The target was a CdiI immunity protein domain-containing protein from Pseudomonas.

Target sequence: MSTEFPELHDFFGAYFHQDWPDEHGTAEEVLDAFLAESDVDDLRAIQQELNDLIERRKDESELRAYLLRELSCYYSYWIAWGTGEAWLRHIARRLSSRVDR

Starting minibinder sequence: MKFEYKGAEIKIKVANKNKFRIIVRIPEKEEFWFVIIARIEGDILEVKIYHSDKVIERKEMISTKEELVELVKKIIDEVLNQ

This is the structural model for those sequences.
């Protein structure tokens, strides 16, 4: 469990929890719910932490372990996205479209 | 809605009229982080609690936001006593 990125931990753990496929049909629907349910201040805080994580340039082995173990993410993103960096940049684009307008 | 109880910070997100996502954490205790997903089905609130690698299910009869908040506090008390 990590205290370095508390807002990211809240996001991944609360939305991509152990039963996320029962809650939503797809990972994109999970993101839709997150963006709809969150106020702008929460989104900006998560955006900042997400950008900081991306800029650390963790390799895929490190990033996967970090997401799954430290940030409590239960989504096997590599099946759809290949790498965590690709998936995180996708999330960052979704956040930017929502908050930077 | 955000509030504090016994050092725990609580965020309640309203997904829709019948569904709530609640995040509970104690900043100085990394192991005290969990998620509650509460869903109304008729007169019954179905509650799933995600704590570490455990998922706990409960069913409650509540009708108000105040009762939901009190349920959240009871769950926090139970986690703190373990």
């Amino acid at each position: 469990m990590s205290t370095e990125f508390p807002e990211l931990h809240d996001f991944f753990g609360a939305y991509f929890h152990q039963d996320w496929p029962d809650e939503h049909g797809t990972a994109e629907e999970v993101l839709d719910a997150f963006l709809a349910e969150s106020d702008v201040d929460d989104l900006r805080a998560i955006q900042q932490e997400l950008n900081d994580l991306i800029e650390r340039r963790k390799d895929e082995s490190e990033l996967r372990a970090y997401l799954l173990r430290e940030l409590s993410c239960y989504y096997s993103y590599w099946i759809a996205w290949g790498t965590g960096e690709a998936w995180l940049r996708h999330i960052a684009r979704r956040l930017s479209s929502r908050v930077d307008r | 809605m955000k509030f504090e109880y016994k050092g725990a910070e609580i965020k309640i997100k309203v997904a829709n009229k019948n569904k709530f996502r609640i995040i509970v954490r104690i900043p100085e205790k990394e192991e005290f982080w969990f998620v509650i997903i509460a869903r109304i089905e008729g007169d019954i609130l179905e509650v799933k609690i995600y704590h570490s690698d455990k998922v706990i299910e409960r069913k409650e009869m509540i009708s108000t936001k105040e009762e939901l908040v009190e349920l959240v506090k009871k769950i926090i008390d139970e986690v703190l006593n373990q």

All structures and binding effects came from a computational model, and none was measured.

The first mutant carried S63I, at a binder loop position with no persistent target contact. Predicted binding was essentially unchanged. The isoleucine also stayed out of the interface, and the starting design remained the current lead.

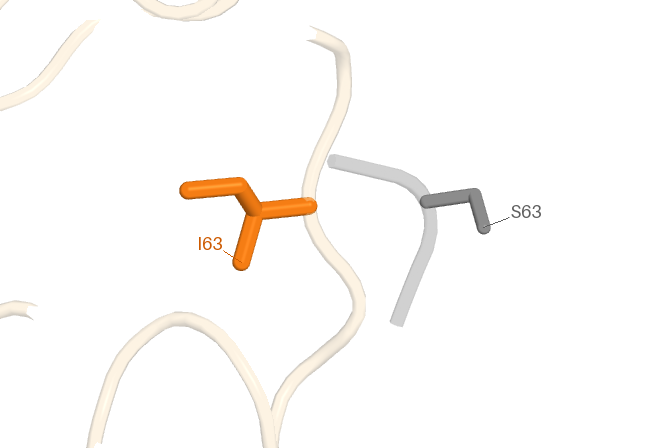
S63I, with no target residue near enough to draw; close-ups show the old side chain in gray, the new one in orange and target residues in blue. The close-ups each come from a single predicted structure, whose polar contacts are dashed; the discussion ignores those that don't recur across predictions.

R21H replaced a strand 3 arginine that lay against target A14 and Y15, hydrogen-bonded to the A14 backbone and formed salt bridges with E23 and E37. The modelled interface deteriorated sharply. Histidine kept the packing but none of these polar contacts, and the binder shifted on the target. A short, mostly neutral side chain probably could not link the two glutamates.

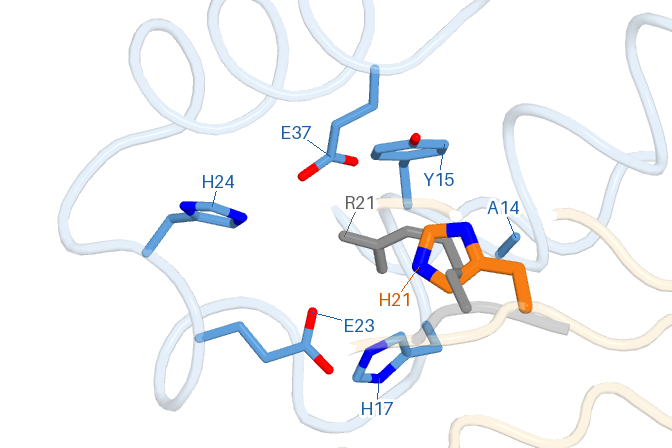
R21H beside target A14, Y15, E23 and E37.

K11R and K54S were combined. On strand 2, K11 paired with target E7 and D10, while K54 on strand 6 only grazed target Q18. This mutant underperformed in silico. R11 kept both salt bridges and S54 still brushed Q18, so the contacts did not explain the decline.

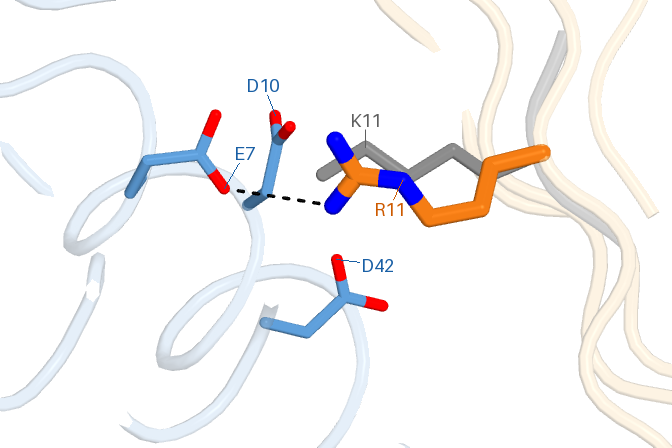
K11R with target E7, D10 and D42.

K13E reversed the charge of a strand 2 lysine that hydrogen-bonded to target S38. The mutant was predicted to bind far more weakly and could not be placed reliably on the target. Repulsion from nearby target E37 and D42 was a plausible cause.

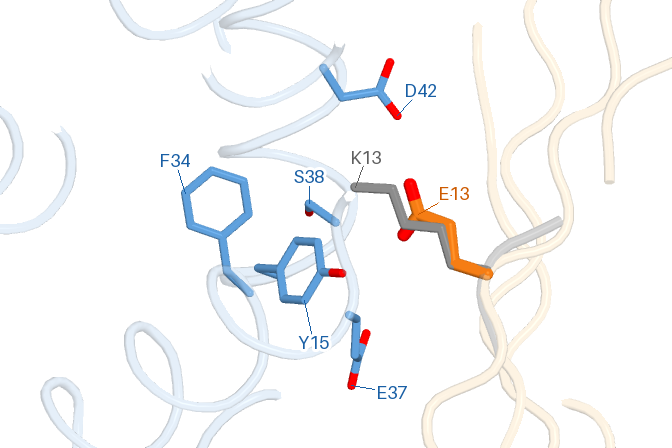
K13E, overlaid on the current lead's pose, near target E37, S38 and D42.

K11M altered the lysine paired with target E7 and D10, and the accompanying Y50N altered a strand 5 tyrosine that rested on target H17, Q18 and D19 and hydrogen-bonded to D19. The pair underperformed badly in silico, yielding no dependable binding geometry. Loss of the charge, the aromatic surface or both may have been responsible.

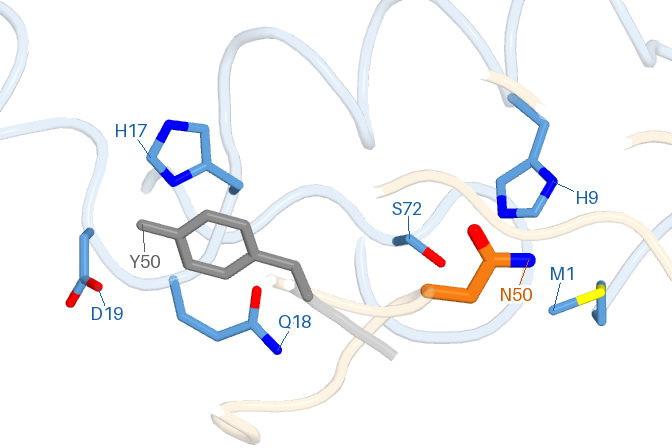
Y50N, overlaid on the current lead's pose, near target H17, Q18 and D19.

Another mutant joined K13E, at the contact with target S38, to W33Y. On strand 4, W33 touched target M1, H9, D10 and G13 and donated a hydrogen bond to D10. Predicted binding was much weaker, and the binder's placement was uncertain. Because K13E alone had behaved similarly, little could be inferred about the tyrosine.

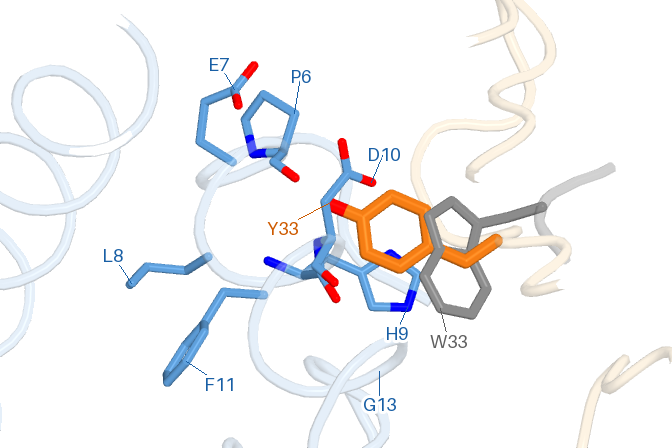
W33Y, overlaid on the current lead's pose, near target H9, D10 and G13.

W33Y, at the contact around target H9 and D10, was also paired with R21F, which replaced the arginine bridging target E23 and E37. The modelled interface deteriorated greatly. Y33 lay against target H9 and hydrogen-bonded to its backbone, while F21 retained only the packing on A14 and Y15. The lost arginine contacts probably contributed, although the two effects were not separated.

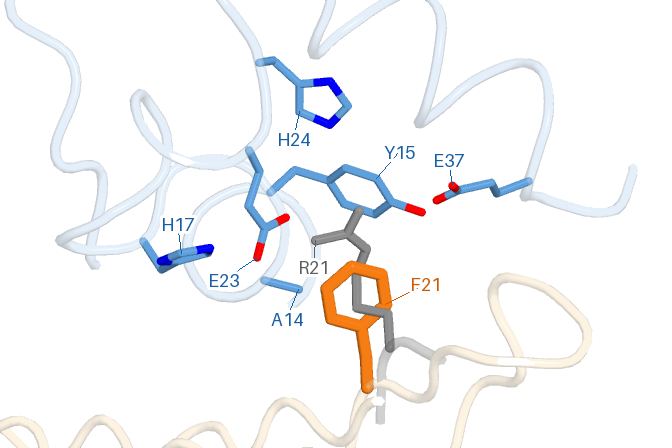
R21F among target A14, Y15, E23 and E37.

E9R changed a strand 2 glutamate that had no lasting contact with the target. The mutant was predicted to bind more tightly and became the current lead. R9 made no stable contact either, but binder R25 exchanged its salt bridge to target E7 for packing on P6 and a hydrogen bond to H9, and binder E30 bonded to the backbone of target S2. A more positive binder may have better complemented this acidic surface.

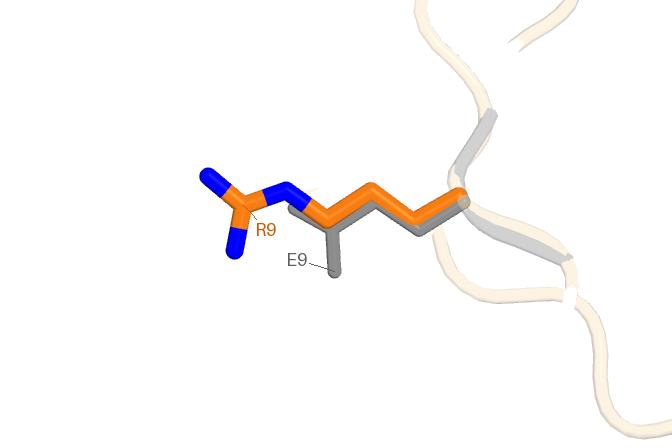
E9R, with no target residue within drawing range.

W33Q replaced the tryptophan, which in the current lead touched target H9, G13 and S72 and hydrogen-bonded to D10. The mutant was predicted to bind more weakly. Glutamine engaged only H9, through packing and a bond to its backbone, suggesting that a smaller polar group suited this patch less well.

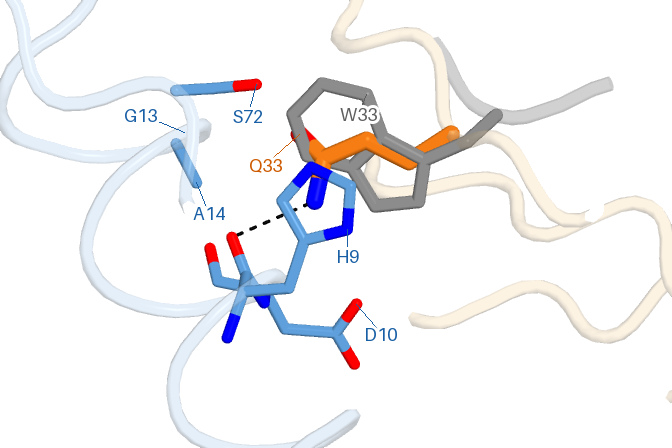
W33Q with target H9, D10, G13 and S72.

V35N changed a strand 4 valine that sat against target A14. The mutant underperformed in silico. Asparagine preserved that contact and added a hydrogen bond to the backbone of target G13, which perhaps did not repay the cost of stripping water from its amide.

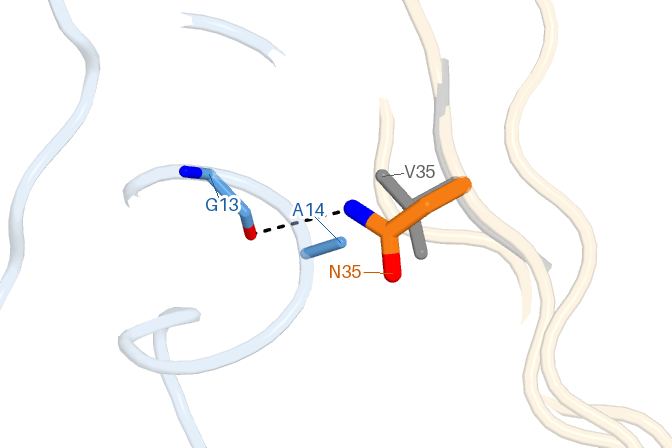
V35N next to target G13 and A14.

W33M and S52E were introduced together, changing the tryptophan over target H9, G13 and S72 and a loop serine whose backbone bonded to target Q18. The modelled interface improved, and both mutations joined E9R in the current lead. M33 contacted only H9, while E52 kept the Q18 bond and added a backbone hydrogen bond to target Y74. Binder K11 also reached target D42, and binder E31 met target T3. Methionine's nonpolar chain may have fitted better than glutamine, but neither mutation was tested alone, and the Y74 bond had also appeared in mutants that underperformed.

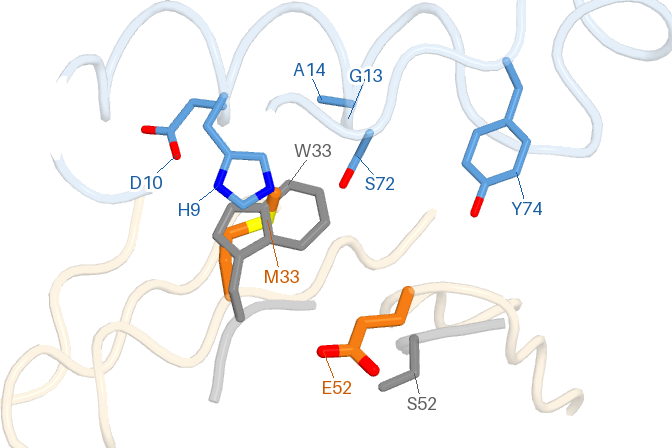
W33M and S52E with target H9, D10, G13, S72 and Y74.

E31D shortened the strand 4 glutamate that now leaned on target T3. This mutant outperformed the current lead in silico and replaced it. Aspartate hydrogen-bonded to both the backbone and the side chain of T3, and binder R25 gained a bond to T3 as well. With the charge unchanged, the likely advantage was a better-positioned carboxylate.

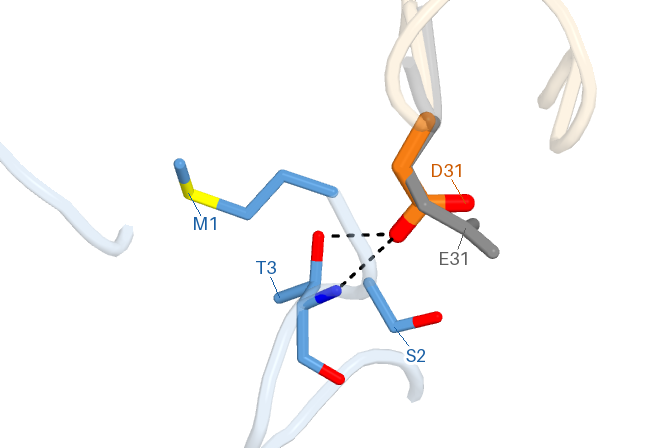
E31D beside target M1, S2 and T3.

K11L and D31E respectively changed the lysine paired with target E7 and D10 and the aspartate bonded to target T3. The mutant was predicted to bind far more weakly. Those interactions disappeared, leaving L11 in marginal contact with target D42 and E31 with target M1, and binder R25 lost its bonds to T3 and H9. Both mutations probably contributed, since one removed a charge facing acidic residues and the other undid a favorable change.

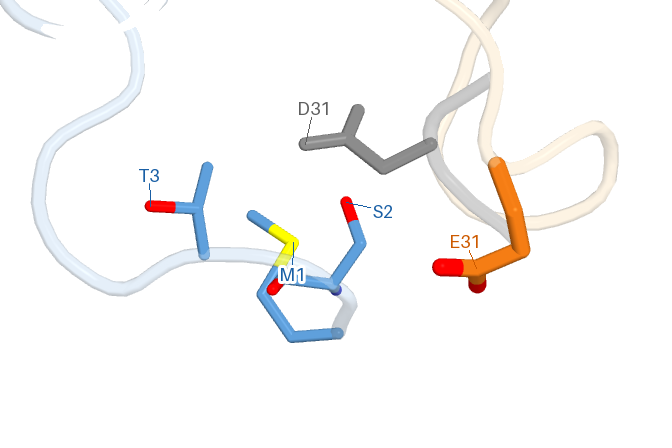
D31E beside target M1, S2 and T3.

R21F was then made alone, replacing the arginine that engaged target A14, Y15, E23 and E37. The modelled interface deteriorated severely. The ring still covered A14 and Y15 but could supply neither the salt bridges nor the backbone hydrogen bond, and a new pairing of binder R39 with target E23 did not compensate. As with histidine, packing alone appeared insufficient.

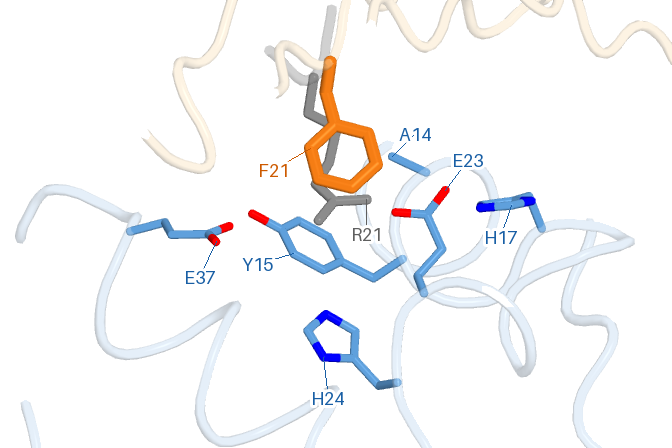
R21F with target A14, Y15, H17, E23 and E37.

M61P altered a loop methionine lying outside the interface. Predicted binding stayed about level, and the mutation was not retained. Proline likewise formed no regular target contact, and the loop apparently tolerated its rigidity.

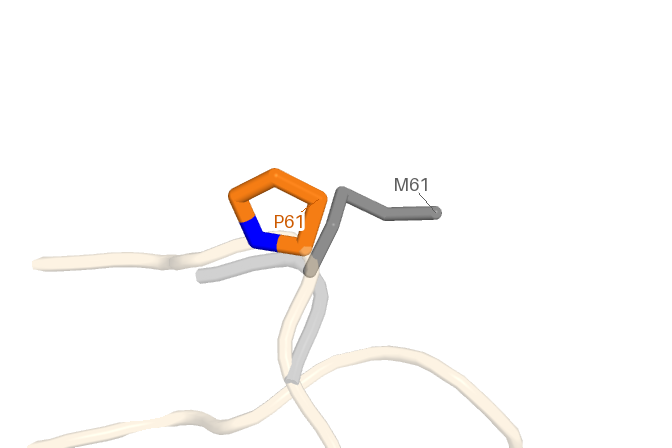
M61P, with no target residue close enough to show.

K2R exchanged a strand 1 lysine that formed salt bridges with target D39 and D42. The mutant roughly matched the current lead in silico and was not carried forward. Arginine kept both bridges, and binder K13 gained one to D42. Either positive side chain seemed adequate at position 2.

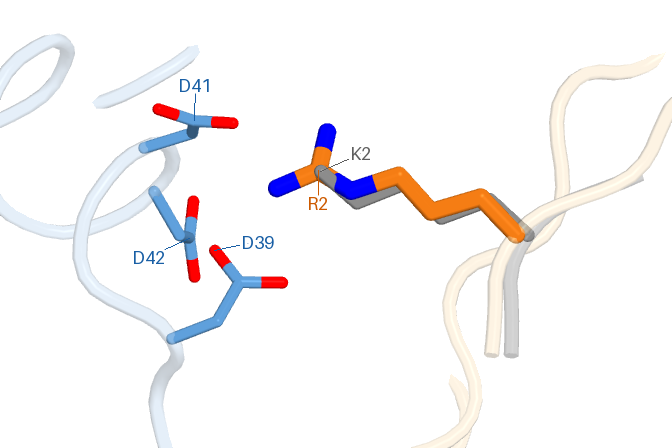
K2R near target D39, D41 and D42.

The best design carried E9R, E31D, W33M and S52E. It was predicted to bind far more tightly than the starting design, and its interface was modelled with confidence.

Final sequence: MKFEYKGARIKIKVANKNKFRIIVRIPEKEDFMFVIIARIEGDILEVKIYHEDKVIERKEMISTKEELVELVKKIIDEVLNQ

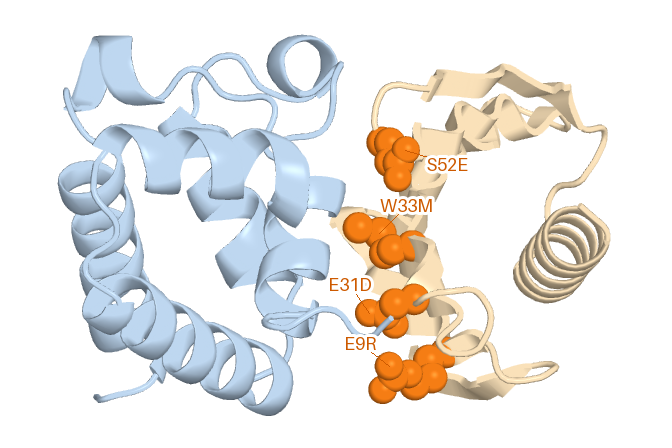
The whole final complex, with the target in pale blue, the binder in pale orange and the side chains that differ from the start as orange spheres.

Overall, the predictions favored a binder sheet that presented positive side chains to the target's acidic residues. Binder position 21 called for arginine, spanning target E23 and E37. Lysine was preferred at 11, facing target E7 and D10, and at 13, beside target S38, whereas lysine or arginine served at 2, opposite target D39 and D42. Arginine at 9 helped without direct contact. Around these charges, the model favored aspartate at 31 for hydrogen bonds to target T3 and nonpolar valine at 35 against target A14. Binder M33 and E52 were favored as a pair, and Y50 was retained over target H17 to D19, although none of these was assessed in isolation. The predictions argued against histidine or phenylalanine at 21, an acid at 13, and polar amides at 33 or 35, while the mutations at loop positions 61 and 63 made little difference.